Designing a minibinder against the Helicobacter regulator SarZ

The target was SarZ, an HTH-type transcriptional regulator from an unclassified Helicobacter, possibly just one domain of it: MHQCEEHKEIVFSIILASRQIKNFFAQKLRPFNIGIEQVGILAILEKEGTLNITDLSNITLKDKGTISRTIESLCKKQFVKKIQEKEDNRITKISITPQGRDKLNAIKKNKQEIIDIFSCSITEEEEEQFFKILNKIVRITNQNV

The starting binder had 78 residues: MSKSDELLKAARKVFAEAVKNGDVDPELLRDASDAMTLLEVFVGDPERSAKFLRFVADQLSPENAEIIRSEIKRLFGQ

Computed backbone of the complex, before any changes:
Amino acid sequence: MHQCEEHKEIVFSIILASRQIKNFFAQKLRPFNIGIEQVGILAILEKEGTLNITDLSNITLKDKGTISRTIESLCKKQFVKKIQEKEDNRITKISITPQGRDKLNAIKKNKQEIIDIFSCSITEEEEEQFFKILNKIVRITNQNV
Amino acid sequence: MSKSDELLKAARKVFAEAVKNGDVDPELLRDASDAMTLLEVFVGDPERSAKFLRFVADQLSPENAEIIRSEIKRLFGQ
């Protein structure tokens, strides 16, 4: 029985599938001229309102340099704006613009298409079995570090 | 505020605490946060977000995992 040999291919197949999935979402965002990191910032600002760089860094768990560069790119695209506090010029706050909100809403309209692709192709039983396998892989990799 | 918004807020709070305390690799939680963004934007199904967060919780300390599981139970009855 060659069950162990079949299981050894799971590791590299997951890595490749992960890259395919990332490319799929990148392709879905391409018509909107926006990256997933930028979408993440817009989604946070839509929900939380006006935030500073430190707030965004803490929420996303990304360093402030990365957040600052993402904000500069979003500013160039007019999806966010910087607001300087009059009483403390060192505090810069970031707010989503109407254009940014419109962009985010346009992206969200693709939900039905994405749901249909995966929901029609993967059964609930297959999904349940897949999570069982994922949990096993996580345990195996944690136990053999 | 939707169930999805409340769940995401609770998850982010637990993720920040887990990173601060050295519970798990920060890159794991950064990737989990990005996945929550994808689920919110492209799927918008709170049940799928909760299922994903249960998977993340299984990789956290028991204390942090229980906080996430308790929030899912409070919001979804499960």

The site was mostly helical. In the starting model, the binder's first helix lay along target Ile44, Lys47, Glu48, Ile59 and Leu61. Its second ran from the target's Leu61–Lys62 loop to a hydrophobic patch around Ile107 and Ile115, and its third faced target Glu127, Phe131, Leu134 and Val138.

All the structures and binding effects described here were computed, and none was measured. Each design was made from the best one so far, called the parent, and compared with it. Mutations always refer to the binder.

1. The first design combined S33V and F55E. Ser33, on helix 2, had grazed target Ile59 and Thr60, while Phe55, on helix 3, had packed against target Phe131, Leu134 and Val138. The result was a large predicted loss. Val33 behaved much like the serine, but Glu55 only brushed target Asn135. A charge beside that hydrophobic surface was probably costly, although the two mutations were not separated.

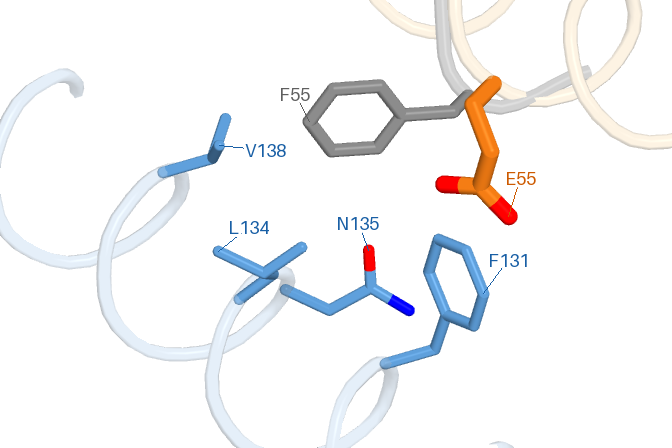
F55E with target Phe131, Leu134, Asn135 and Val138, showing the old side chain in gray, the new one in orange and the target's residues in blue. Only one of the repeated predictions is pictured each time, with dashes for its possible hydrogen bonds; the text goes by what most predictions agree on, which may be fewer bonds.

2. R12M replaced a helix 1 arginine that rested on target Ile44 and Ile59, and S33H enlarged the serine near target Thr60. This design ranked worse. His33 settled against Thr60, but Met12 barely reached Ile59, so the new packing may not have made up for the old.

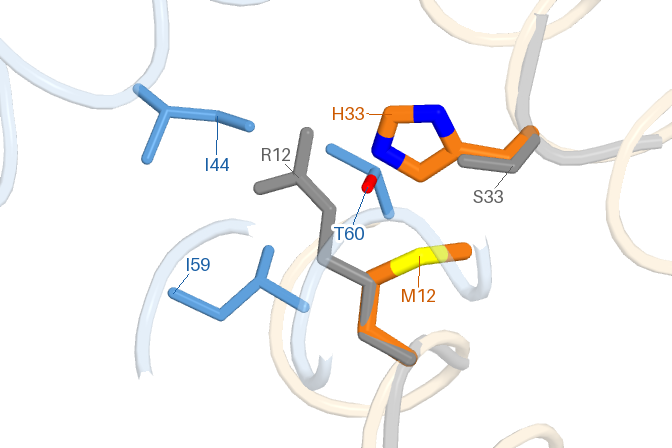
S33H and R12M with target Ile44, Ile59 and Thr60.

3. D58N changed a helix 3 aspartate that had only slight contact with target Asn135. It was predicted to bind better and became the parent. Asn58 formed a hydrogen bond with Asn135, plausibly because an amide can donate as well as accept one. Contacts shifted elsewhere too, with binder Ser33 now bonding to the backbone of target Ile59.

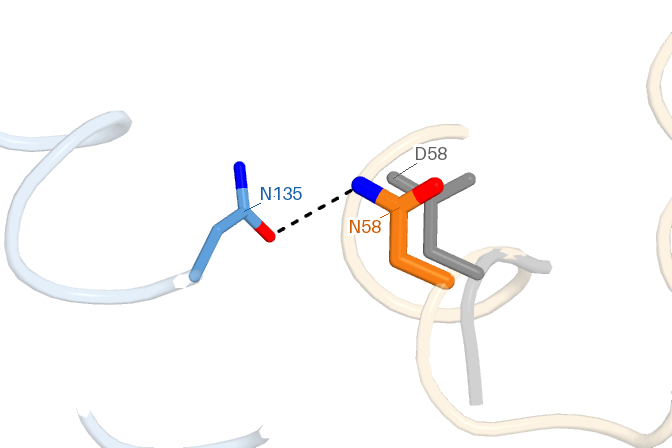
D58N with target Asn135.

4. F42Y added a hydroxyl to a helix 2 ring that sat among target Leu29, Ile107, Ile114 and Ile115. The mutation was computed to be unfavorable. Tyr42 picked up target Phe25 and Lys111 but left Ile115, and the hydrogen bond from binder Ser33 disappeared. This greasy patch may be a poor home for a polar group.

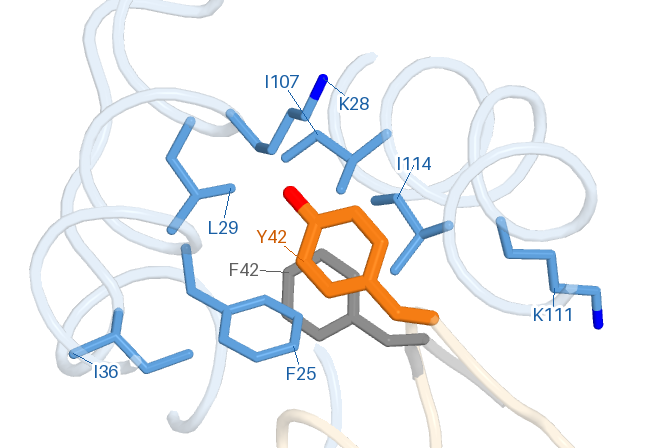
F42Y with target Phe25, Leu29, Ile107, Lys111, Ile114 and their neighbors.

5. S49T altered a helix 3 residue with no lasting target contact, and F55Q replaced the ring lying on target Phe131, Leu134 and Val138. Together they ranked far worse. Thr49 made no steady contact either, and Gln55 kept only Phe131. Lost packing at position 55 was a plausible cause, though Thr49 may have contributed.

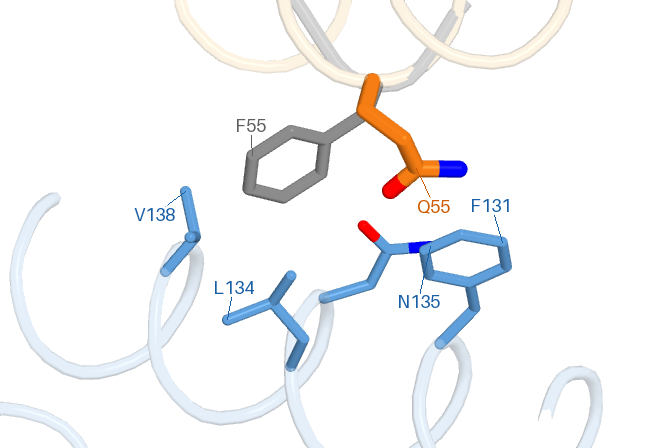
F55Q with target Phe131, Leu134, Asn135 and Val138.

6. Binder Arg30, on helix 2, lay against target Leu61 and Lys62 and donated a hydrogen bond to the Leu61 backbone. With R30W, the design was predicted to bind worse. Tryptophan kept all of these interactions, so the contacts did not explain the loss.

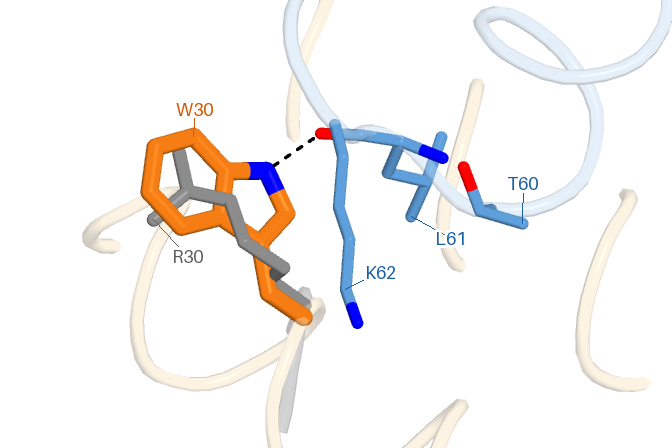
R30W with target Thr60, Leu61 and Lys62.

7. Next came R12V, L29I and F55G together. Arg12 had packed on target Ile59, Leu29 on helix 2 had skimmed target Leu61, and Phe55 had covered the surface around target Leu134. The predicted loss was large, and the binder could not be placed reliably. Glycine and β-branched residues tend to weaken helices, so the fold may have suffered, but no single mutation could be blamed.

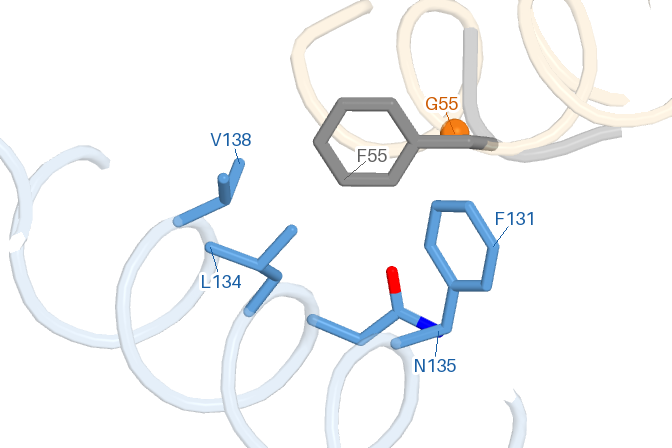
F55G with target Phe131, Leu134, Asn135 and Val138.

8. D5S shortened a helix 1 residue that lay against target Lys47 and formed a salt bridge with it. The mutation was predicted to be harmless, with no clear gain, and was not kept. Ser5 hardly touched the lysine. The bridge was probably worth little, perhaps because binder Glu40 had paired with Lys47 from the start.

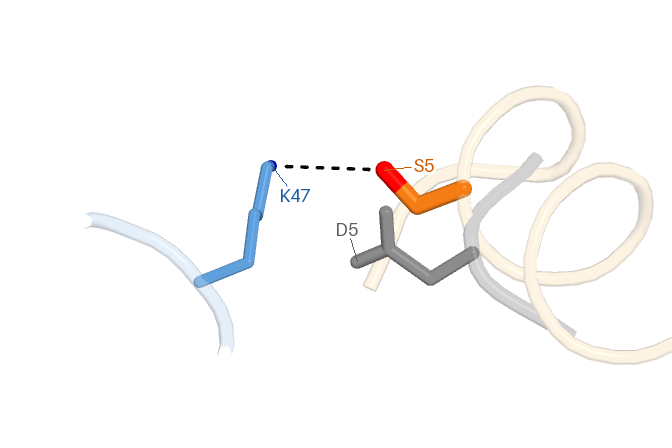
D5S with target Lys47.

9. A16L and V19L enlarged two helix 1 residues that just reached target Leu61, while K51R changed a helix 3 lysine paired with target Glu127. The design ranked better, and all three were carried forward. Both leucines packed on Leu61, with Leu16 also meeting target Asn58. Arg51 kept the salt bridge and leaned on target Phe131. Fuller coverage of these hydrophobic side chains probably helped, though the credit could not be divided.

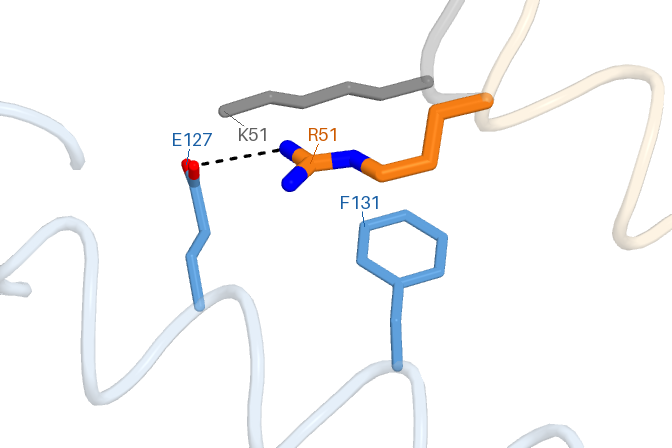
K51R with target Glu127 and Phe131.

10. T37F put a large ring on helix 2, where threonine had sat against target Gly40. This was predicted to be harmful. Phe37 reached target Ile44 and Ile59 instead, and binder Arg12 gained a salt bridge to target Glu48. The added contacts did not account for the result, but a small residue may fit better against glycine.

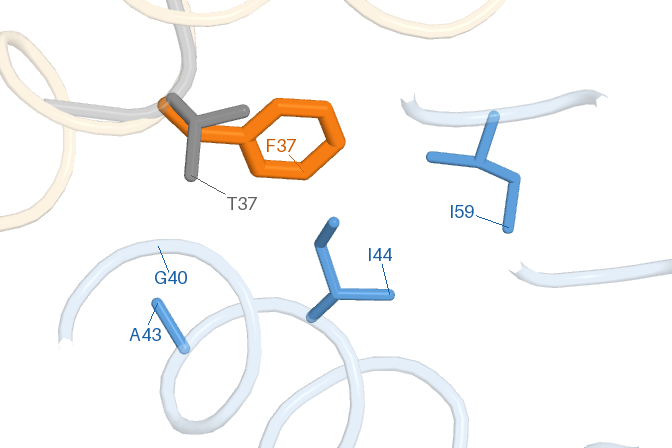
T37F with target Gly40, Ala43, Ile44 and Ile59.

11. L29M exchanged the binder leucine that skimmed target Leu61 for a more flexible side chain. The design was predicted to bind far worse. Met29 touched Leu61 just as lightly, but neighboring binder Arg30 lost its hydrogen bond to that residue's backbone. Leu29 may therefore have mattered by supporting the binder's own structure beside this loop.

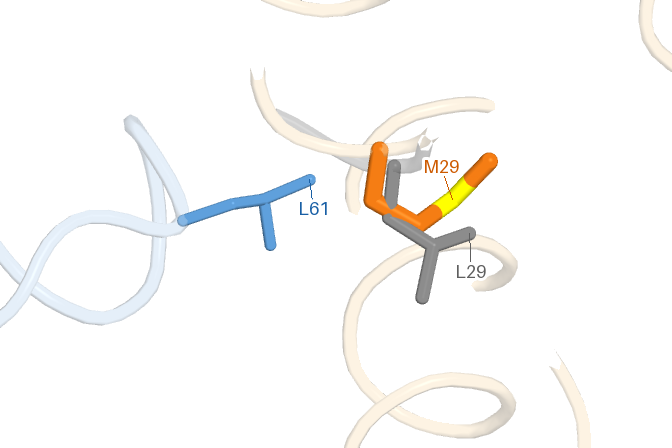
L29M with target Leu61.

12. This design carried F15I, R30L and Q59W. Phe15 on helix 1 had grazed target Leu61, Arg30 had bonded to its backbone, and Gln59 on helix 3 had packed on target Val138. The combination was computed to be strongly unfavorable, and no trustworthy binding pose emerged. A leucine side chain cannot make the arginine's hydrogen bond, but either of the other mutations could also have been responsible.

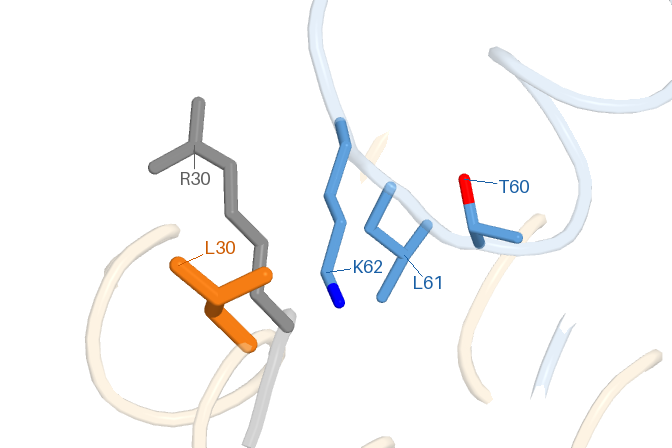
R30L with target Thr60, Leu61 and Lys62.

13. L8Y changed a helix 1 leucine that had no persistent contact with the target. It brought a predicted loss. Tyr8 found no steady partner either, leaving the result unexplained by the interface.

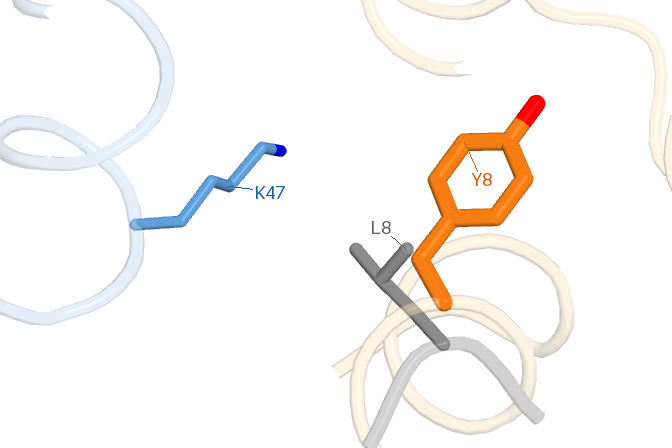
L8Y with target Lys47.

14. V24A trimmed a loop residue with no steady target contact, and Q59A trimmed the glutamine resting on target Val138. The pair gave a predicted gain and was adopted into the parent. Both alanines lightly touched target Asn144, and Ala59 also brushed Val138 and Asn142. Binder Asp23 gained a backbone hydrogen bond to Asn144, while binder Leu8 and Arg12 engaged target Lys47 and Glu48. The smaller side chains may have let the target's C-terminal tail come closer, though neither was tried alone.

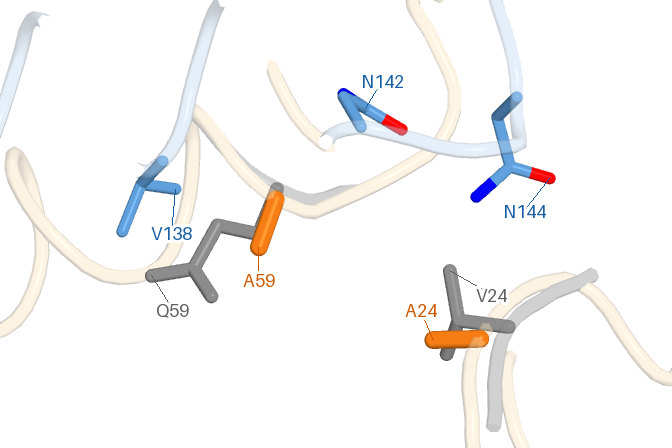
Q59A and V24A with target Val138, Asn142 and Asn144.

15. P26R and D31E changed two helix 2 residues, neither in regular contact with the target. The design ranked about the same, so the parent stayed. Arg26 remained unengaged, and Glu31 formed a salt bridge with target Lys22. Such a peripheral ion pair may gain little over contact with water.

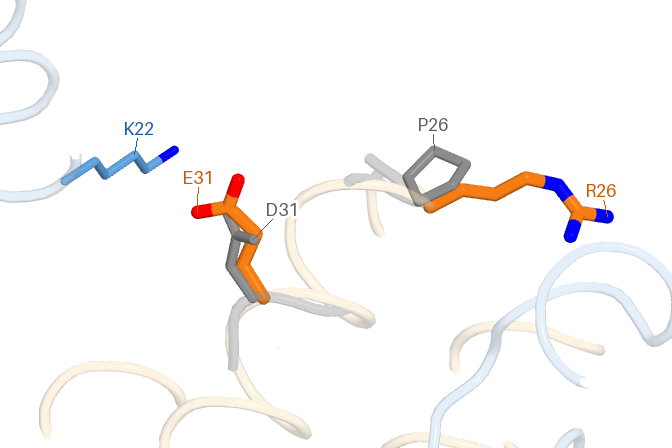
D31E and P26R with target Lys22.

16. F55T replaced the ring that by now packed on target Leu134, Asn135 and Val138. It was computed to be neutral and was not adopted. Thr55 gave up Val138 but still packed on the other two and hydrogen-bonded to Asn135. In this parent, then, an aromatic ring was not essential, possibly because the new bond offset the lost packing.

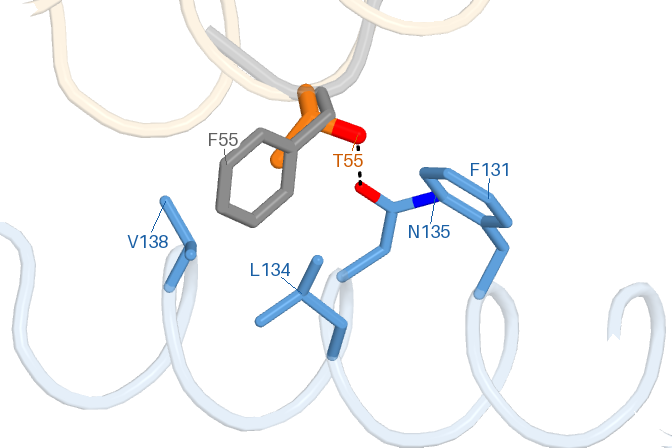
F55T with target Phe131, Leu134, Asn135 and Val138.

17. L19E and L29A altered two binder leucines near target Leu61, the first packed against it and the second just touching. The design ranked far worse. Neither new residue held a target contact, and the contacts gained by binder Leu8, Arg12 and Asp23 vanished. Glutamate is a poor partner for leucine, and alanine may have removed internal support, so either could have contributed.

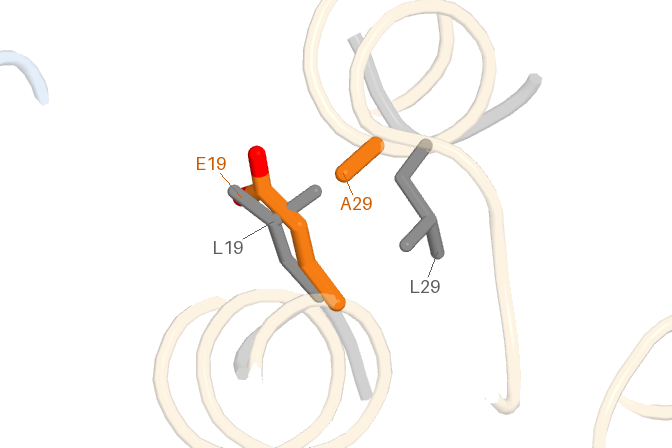
L19E and L29A, with the old binder laid onto the new pose and no target residue near enough to draw.

18. D5S and L29M were combined, changing the aspartate paired with target Lys47 and the leucine beside target Leu61. A large predicted loss followed. Both new residues touched those partners only lightly, and binder Leu8, Arg12 and Asp23 again lost their added contacts. Given how each mutation had fared alone in earlier parents, L29M was the likely cause.

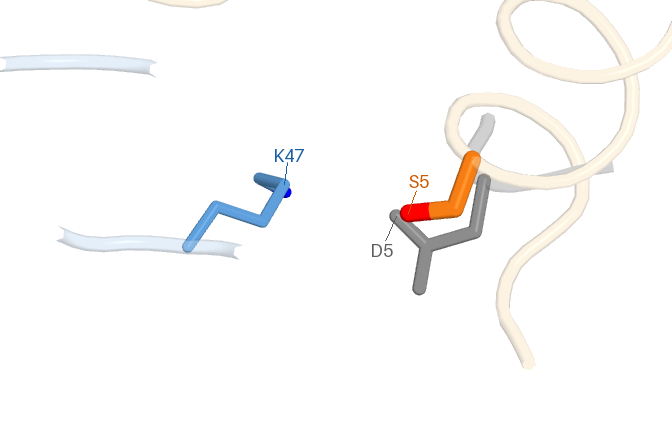
D5S with target Lys47.

The best design overall was design 14, which carried A16L, V19L, V24A, K51R, D58N and Q59A. It was predicted to bind far better than the start, with a confidently modelled interface: MSKSDELLKAARKVFLEALKNGDADPELLRDASDAMTLLEVFVGDPERSARFLRFVANALSPENAEIIRSEIKRLFGQ

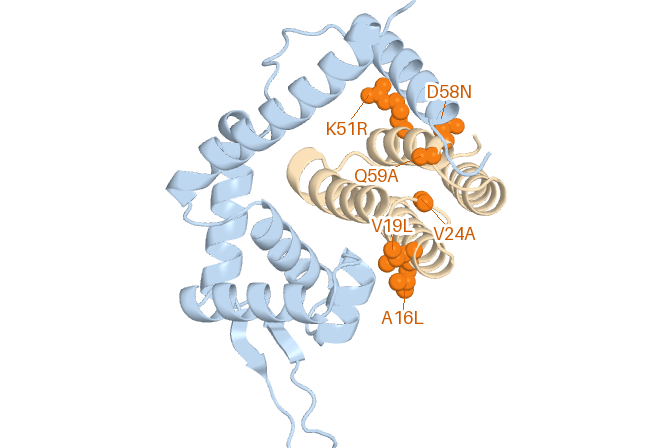
The final complex, with the target in pale blue, the binder in pale orange and the side chains that differ from the start as orange spheres.

So what did this target want? Around target Leu61, the predictions favored binder leucines at 16 and 19, with Arg30 bonding to the target backbone. They favored keeping binder Leu29 despite its slight contact, since every design that changed it ranked far worse. Along helix 2, they preferred threonine to phenylalanine at 37, opposite target Gly40, and phenylalanine to tyrosine at 42, in the patch around target Ile107 and Ile115.

On helix 3, the predictions favored asparagine at 58 for bonding to target Asn135, and phenylalanine or threonine at 55. Arginine at 51, facing target Glu127, and alanines at 24 and 59, near the target's tail, were favored as parts of combined changes. Binder Arg12, near target Glu48 and Ile59, was best left alone, whereas salt bridges from positions 5 and 31 appeared optional. The predictions argued against bulky aromatics at 8, 30 and 37 and, less certainly, against glutamate at 19 and glutamate, glutamine or glycine at 55.